# Side-chain swaps in a minibinder against a Gracilibacillus MarR-family regulator

The binder covered a broad, mostly helical surface of its target, a MarR-family DNA-binding transcriptional regulator from Gracilibacillus. The surface was largely hydrophobic, with scattered polar and charged residues, and it brought together segments from both ends of the chain. The binder was a 72-residue minibinder that met it with three helices.

Target sequence: MEQHSFFENFIAFTASVHRVTHELTIDCIPDNITPVQYSIMELIAVSDPLTLSQISDCLRISLPNASREVRKLNEKKLLKKTGDLNDRRKQYIQLSQQGEKIMSGIFECIKERLQKRLNGISEEELKQGERAMSVLMDNVFAEDN

Starting binder sequence: MEMTEKERRRRLLRRLFRVYRFFYREYREAVRRGDEERAVRYYYYFTAVKELMFLLAILWGEMKEFYRLFYQ

Structure prediction before any mutation:
Amino acid sequence: MEQHSFFENFIAFTASVHRVTHELTIDCIPDNITPVQYSIMELIAVSDPLTLSQISDCLRISLPNASREVRKLNEKKLLKKTGDLNDRRKQYIQLSQQGEKIMSGIFECIKERLQKRLNGISEEELKQGERAMSVLMDNVFAEDN
Amino acid sequence: MEMTEKERRRRLLRRLFRVYRFFYREYREAVRRGDEERAVRYYYYFTAVKELMFLLAILWGEMKEFYRLFYQ
């Protein structure tokens, strides 16, 4: 197999990853949640409470955009603000109970769809895939040993 | 005693994160040089690795580790 053929197949593989990830997620996210809003909720779901500035920095979006989208999520009652009783100037943003339920449902929906795809693959086939990935990581894409 | 399954999974995520960083650096270098074909190629590479890591983290219940790698 030629080196050019390998990288053409690798590019096709990466395109397949993007397509499948989209297919797994698109129907799990409620229609009334925009991509930016989902990104904000996803970040908060897996982190400690964050300030608006931290959300802006982590997601690489402008502070005005983060502020606008957080307000919209608050209006949907999907976020809540919490503060230190001794320092009201510091406001942290986290998921509300309703927001946590929505994000947990989204993650479970994605997990279930992924597991369904994996049911058609034997344990031996998965091990072959893992070995192939290890070969690539150790030989083609290794940089810092 | 061998490594726990949880520890093995987290190790794989960390190995994949190193691959992500390699592709991201190659992408940034291609952009800096104006090499558009190479920039598009490595863009697909590093975004695909991140998406694979996301799917694995969902499957394994390791989304907090995923966040730690990318945002800390």

In the starting model, binder helix 1 lay against target M137, F141 and F10, and its arginines formed salt bridges with target E130, D138 and E143. Helix 2 ran along the target's N-terminal helix from F10 to L24, then reached the stretch from F107 to L118. Helix 3 covered a patch around target L43, V46 and C58.

All structures were computed, and each change in binding reflects how a prediction rated the variant's interface, with nothing measured. Each trial applied one or two swaps to the template, meaning the best design up to that point, which at first was the starting design. Swaps always refer to binder residues.

Trial 1. A48->G + F54->W gave a poorer predicted binder than the template. In helix 2, A48 had rested against target T14, V17 and H18, which glycine only grazed. F54 had touched target I110, and the larger tryptophan also reached T21, T25 and E42, donating a hydrogen bond to E42. Among the changes elsewhere, binder Y44 lost its backbone hydrogen bond to target H18. Glycine removes a packing methyl group and tends to destabilize helices, which may have outweighed the new contacts, but the trial did not separate the two swaps.

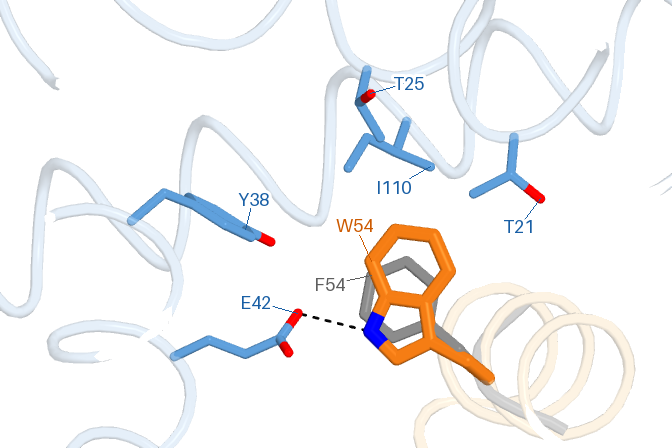
F54->W beside target T21, T25, Y38, E42 and I110, with the old side chain in gray, the new one in orange and the target's residues in blue. In every panel, a dashed line is a polar contact in that particular model; some don't hold up in repeat predictions, and the text doesn't count them.

Trial 2. F23->Y + K64->L was predicted to be severely damaging. F23 in helix 1 had sat against target F10 and F141, and K64 in helix 3 had lain on target V46. The variant could not be placed reliably on the target, so its new contacts were unknown. A tyrosine hydroxyl could be costly among aromatic rings that offer it no good hydrogen-bond partner, although the leucine could equally have been responsible.

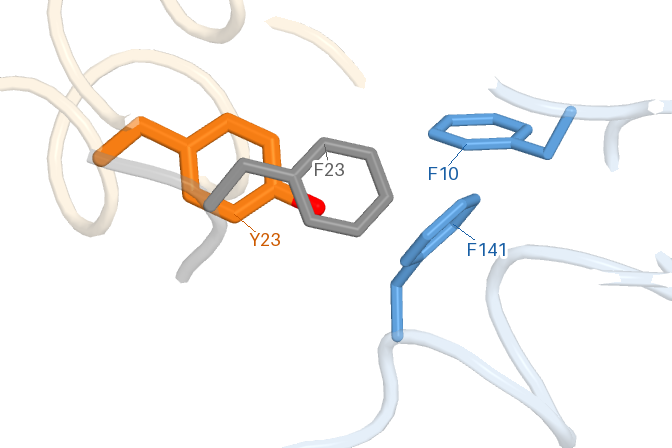
F23->Y with target F10 and F141.

Trial 3. Y45->H alone made a far poorer predicted binder. The tyrosine, in helix 2, had covered target F10, I11 and T14, and with histidine the model found no dependable binding arrangement. Histidine keeps an aromatic ring but is smaller and more polar, so it probably made an inadequate cover for this mostly nonpolar patch.

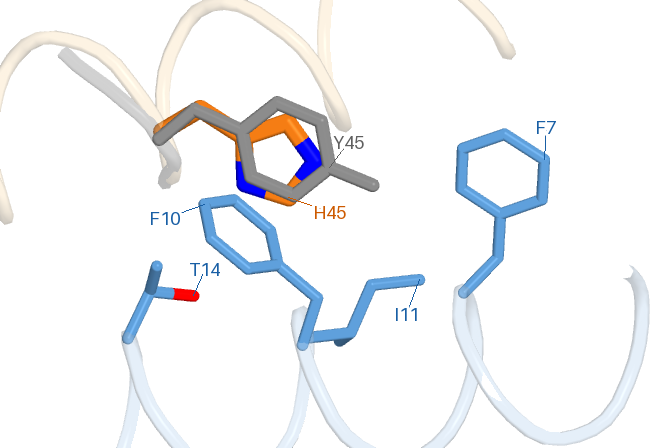
Y45->H next to target F7, F10, I11 and T14.

Trial 4. F23->N was predicted to be highly damaging. It removed the ring that had joined target F10 and F141 in an aromatic cluster, and the binder's position became uncertain. Those two residues come from opposite ends of the target chain, and a short, polar amide was presumably unable to bridge them as phenylalanine had.

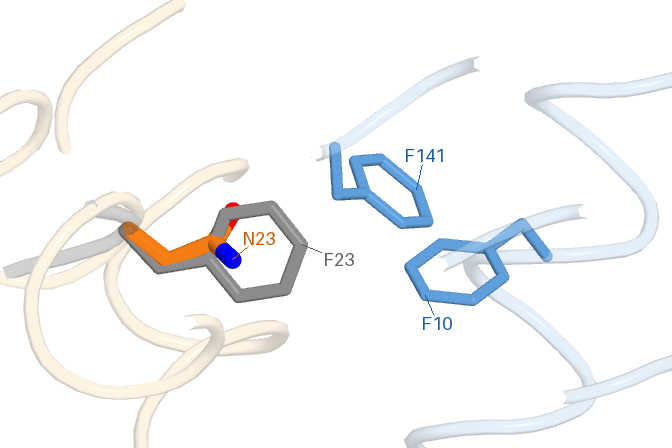
F23->N, with the variant laid onto the template's pose, near target F10 and F141.

Trial 5. With R15->S + L52->A, the design was a much poorer predicted binder. R15 in helix 1 had served two purposes, lying against target M137 and forming a salt bridge with D138. L52 in helix 2 had only brushed target V17. No trustworthy complex emerged for the variant. Serine has neither the reach nor the charge of arginine, while trimming the leucine might have weakened the binder's own packing, and either could account for the result.

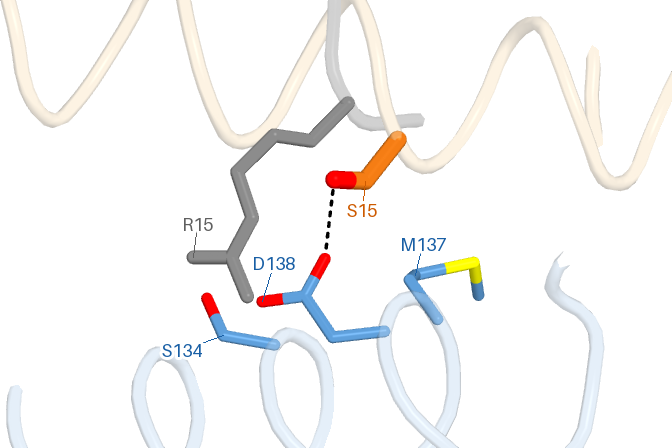
R15->S with target S134, M137 and D138.

Trial 6. A48->W was predicted to do severe damage. The alanine methyl group had fitted against target T14, V17 and H18, whereas the tryptophan variant had no well-defined placement. An alanine that touches several residues usually marks a close approach between helices, and the bulky indole probably could not fit without pushing them apart.

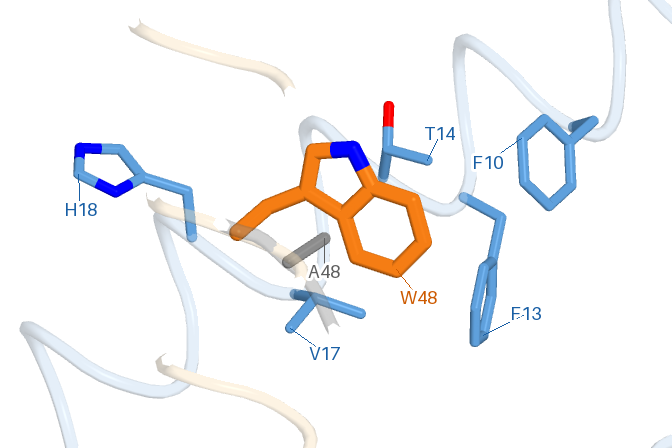
A48->W among target F10, F13, T14, V17 and H18.

Trial 7. R41->Y + L59->M produced a far poorer predicted binder. The swaps lay toward opposite ends of helix 2, where R41 had touched target I11 and L59 had nestled against target L114, Q115 and L118. The modelled complex was too uncertain to show what replaced these contacts. Both new side chains can pack against hydrophobic surfaces, so the old contacts offered no clear explanation, and neither swap could be singled out.

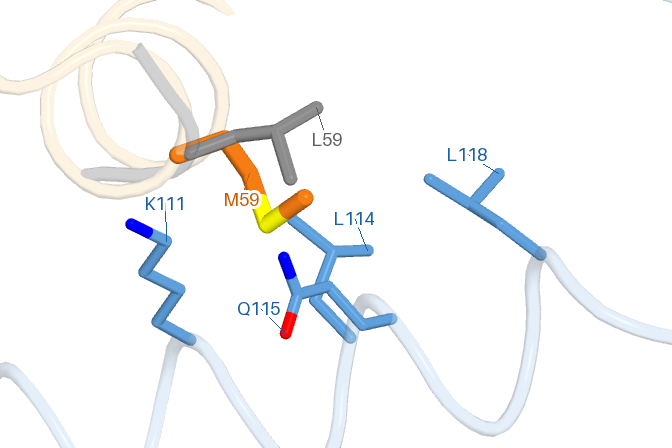
L59->M, with the variant superposed on the template's pose, beside target K111, L114, Q115 and L118.

Trial 8. K64->N was predicted to be strongly damaging. The lysine had lain across target V46, which the shorter asparagine hardly reached. Binder Y67 also lost its contact with target L43, and binder A48 its contact with target V17. The long methylene chain of lysine can cover a valine, whereas asparagine is polar close to the backbone and is a poor helix former. Helix 3 may therefore have been seated less well, though these modest contact changes only partly explained so large a loss.

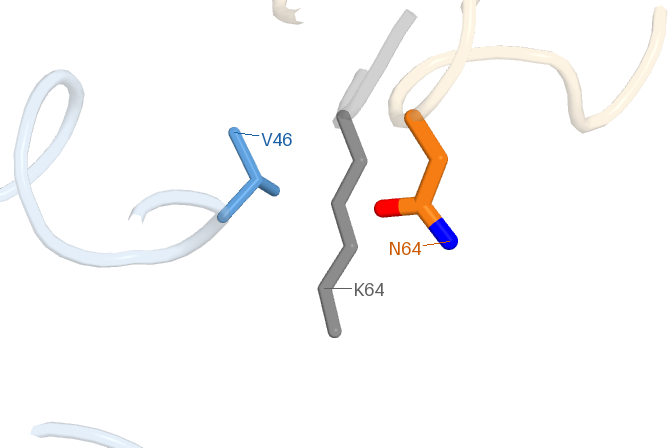
K64->N beside target V46.

Trial 9. Y71->E left a much poorer predicted binder. Near the end of helix 3, the tyrosine had rested on target L43 and C58, and the glutamate variant could not be positioned with any certainty. The likely cost was the exchange of a broad ring for a carboxylate, which would have had to shed water to lie on this nonpolar patch.

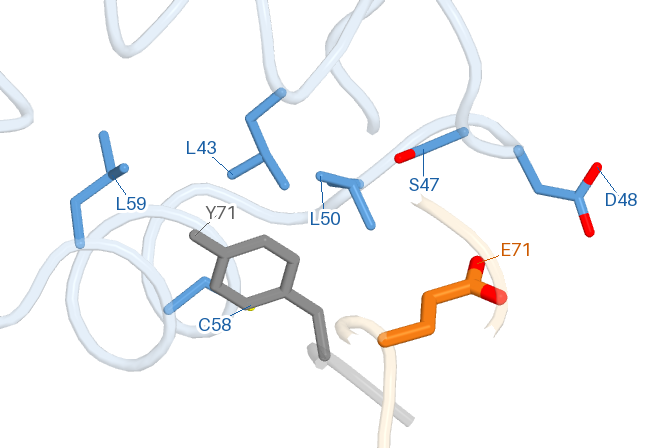
Y71->E with target L43, S47, D48, L50 and C58.

Trial 10. A48->N was predicted to be very damaging. The close fit of alanine against target T14, V17 and H18 gave way to an unreliable model of the complex. Asparagine is much smaller than tryptophan, so the result suggested that even a moderate increase in size, at least with a polar group, was more than this site could accept.

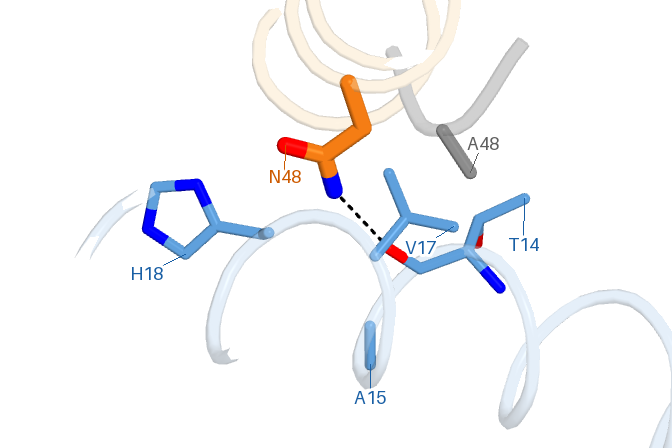
A48->N facing target T14, A15, V17 and H18.

Trial 11. The E51->S variant was a poorer predicted binder. E51 in helix 2 had hydrogen-bonded to target H18 and lain against both H18 and T21. Serine kept only the contact with T21, although the backbone of binder A48 gained a hydrogen bond to target H18. That bond apparently did not make up for a side chain long enough both to flank the imidazole and to accept a hydrogen bond from it.

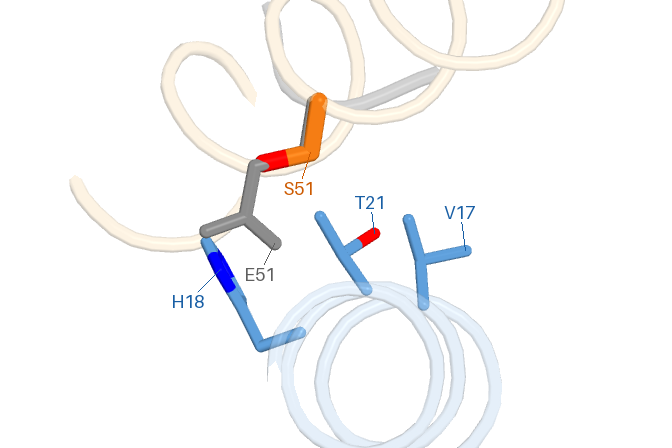
E51->S near target V17, H18 and T21.

Trial 12. A48->Y resulted in a far poorer predicted binder. As with tryptophan and asparagine, no credible arrangement replaced the packing of alanine on target T14, V17 and H18. Three larger side chains of differing chemistry had now fared alike, which pointed to lack of room as the common cause. The starting design remained the template.

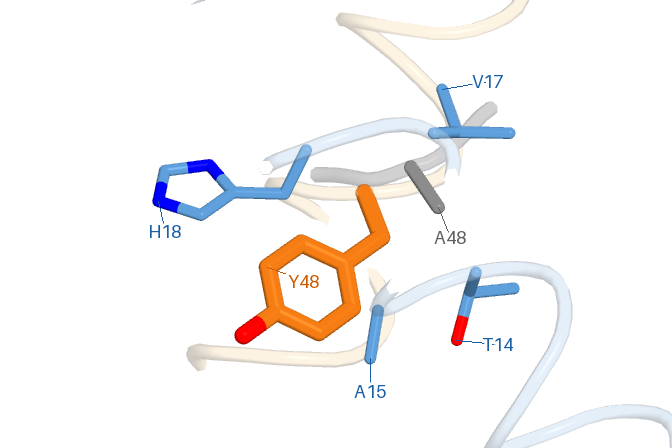
A48->Y with target T14, A15, V17 and H18.

Trial 13. F54->W + K64->R was predicted to be advantageous, and both swaps entered the template. Where F54 had touched only target I110, tryptophan also spread over T21, T25, Y38 and E42 and hydrogen-bonded to E42, which phenylalanine cannot do with its ring. R64 replaced the lysine's packing on target V46 with a hydrogen bond to that residue's backbone. The gain came despite the loss of the salt bridge from binder R8 to target E130, and of the packing of binder Y44 and M63 on target H18 and F107, respectively. The indole probably filled spare space, while arginine kept the length and charge that asparagine had lacked. Neither swap was tested alone, so the credit could not be divided, but the result was consistent with glycine having been the liability in trial 1.

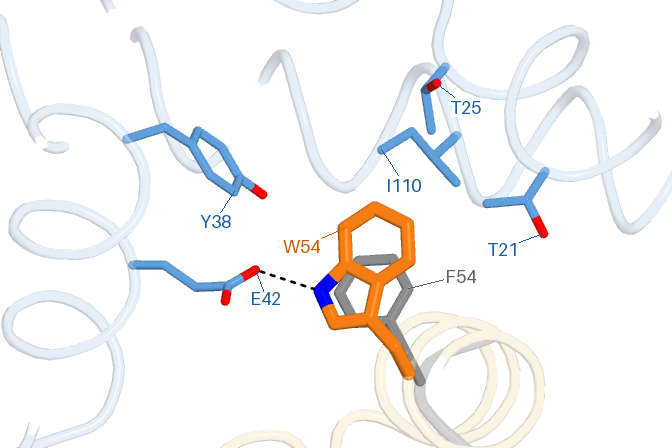
F54->W amid target T21, T25, Y38, E42 and I110.

Trial 14. Y67->G gave a better predicted binder and was carried forward. In the template, this helix 3 tyrosine had hydrogen-bonded to target E42 and lain against E42, L43 and V46, whereas glycine made only a glancing contact with V46. Its neighbors adjusted, with binder W54 gaining target V46 and F107 while leaving T21, and binder R64 gaining a hydrogen bond to the backbone of target S47. Target H18 lost its backbone hydrogen bond with binder Y44 and its contact with binder A48. The lost contacts and the low helix propensity of glycine would both have suggested the opposite outcome. One possible reading is that the bulky ring had kept W54 and R64 from settling into more favorable positions.

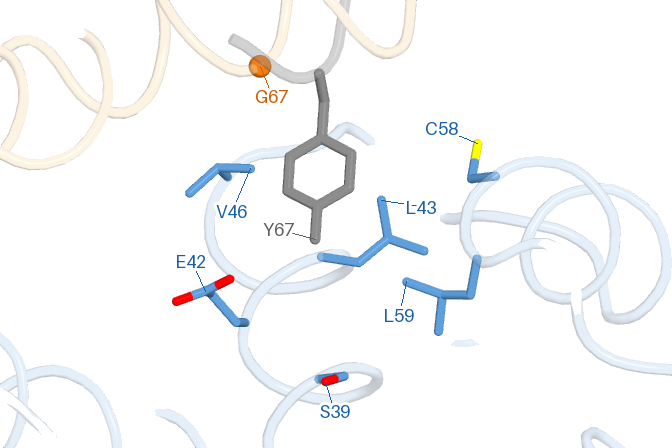
Y67->G beside target S39, E42, L43, V46 and C58.

Trial 15. L12->F was predicted to be advantageous and joined the template. The leucine in helix 1 had reached only target M137, while phenylalanine extended over E130, M133 and M137. Binder R15 gained a hydrogen bond to target S134, and binder Y44 and A48 recovered the contacts with target H18 lost in the previous trial, although binder L59 no longer touched target Q115. Flexible methionine side chains pack well against aromatic rings, so the phenylalanine plausibly covered a hydrophobic patch that leucine had left partly open.

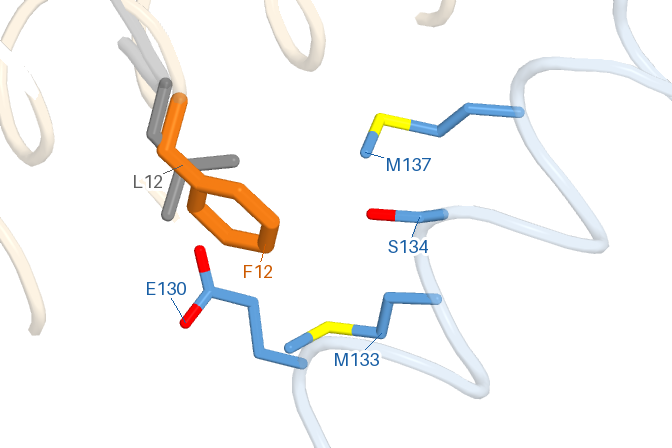
L12->F with target E130, M133, S134 and M137.

Trial 16. Y44->T + Y45->M was predicted to be tolerated, with no clear change, and the template was kept. Threonine traded the packing of Y44 on target H18 for a contact with target T14, and it preserved the backbone hydrogen bond to H18, which needs no particular side chain. Methionine lay on target F10 and I11 as Y45 had. The main interactions of this part of helix 2 thus seemed to survive without either ring.

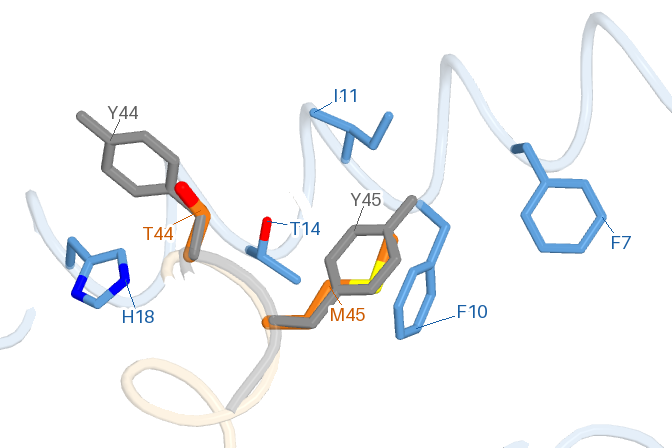
Y44->T + Y45->M along target F7, F10, I11, T14 and H18.

Trial 17. Y45->M on its own was about as good a predicted binder as the template and was not adopted. Methionine kept the contacts with target F10 and I11 and added F7, while binder R15 lost its hydrogen bond to target S134. Set beside the histidine of trial 3, which was tested on an earlier template, this suggested that position 45 depended more on hydrophobic bulk than on an aromatic ring.

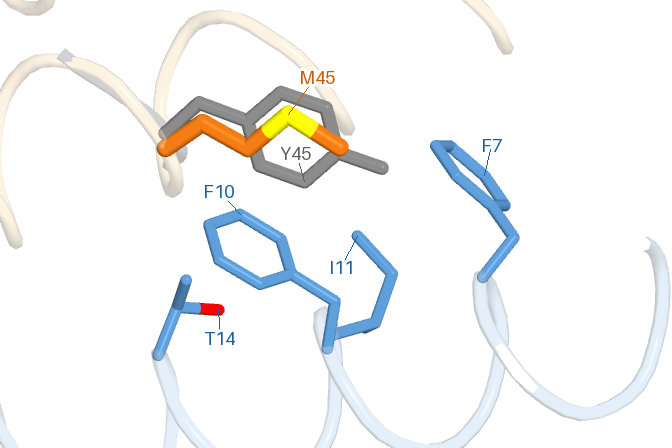
Y45->M next to target F7, F10, I11 and T14.

Trial 18. A48->E + Y71->M was predicted to be severely damaging, and the template stood. A48 had fitted against target T14, V17 and H18, and Y71 had covered target L43, V46 and C58. The variant's placement was too doubtful for contacts to be read. A larger, charged residue at position 48 was the likelier cause, given the earlier swaps there, but methionine at position 71 was never tested separately.

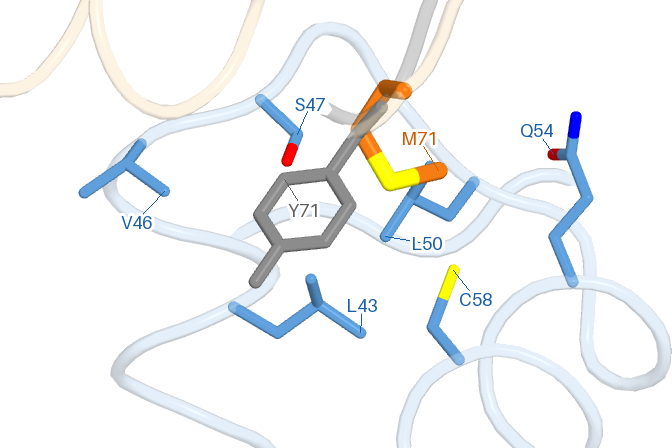
Y71->M with target L43, V46, S47, L50, Q54 and C58.

The best design was the one from trial 15, carrying L12->F + F54->W + K64->R + Y67->G. It was a far better predicted binder than the starting design, and its interface was modelled with confidence. In that model, binder W54 lay against target E42, V46 and F107, without its earlier hydrogen bond to E42. Binder R64 rested on target V46 and S47, hydrogen-bonded to the S47 backbone and formed a salt bridge with D48.

Final binder sequence: MEMTEKERRRRFLRRLFRVYRFFYREYREAVRRGDEERAVRYYYYFTAVKELMWLLAILWGEMREFGRLFYQ

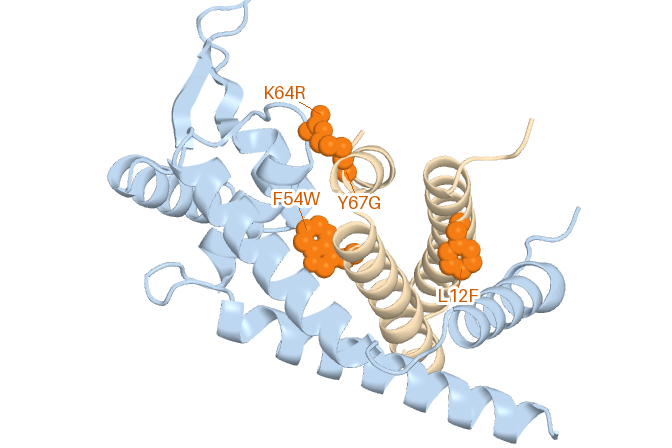
The whole final complex, with the target in pale blue, the binder in pale orange and the side chains that differ from the start as orange spheres.

Taken together, the predictions favored a binder that covered the target's hydrophobic patches with side chains matched to the available room. On helix 1, they favored phenylalanine at position 12 over target M133 and M137, and phenylalanine at position 23 against target F10 and F141. Binder R15 and R25 paired with target D138 and E143, although their individual contributions were not isolated.

On helix 2, the predictions favored alanine at position 48, where the binder ran closely along target T14, V17 and H18, and glutamate at position 51 to engage H18. Position 45 accepted a sizeable, mostly nonpolar side chain, either tyrosine or methionine, over target F10 and I11. Around target E42 to D48, the preferred combination was tryptophan at position 54 with a long, positively charged arginine at position 64. On helix 3, glycine was preferred to tyrosine at position 67, while tyrosine at position 71 covered target L43, V46 and C58.

The predictions argued against enlarging position 48, placing small polar or charged residues at positions 23, 45 and 71, and shortening the side chains at positions 51 and 64.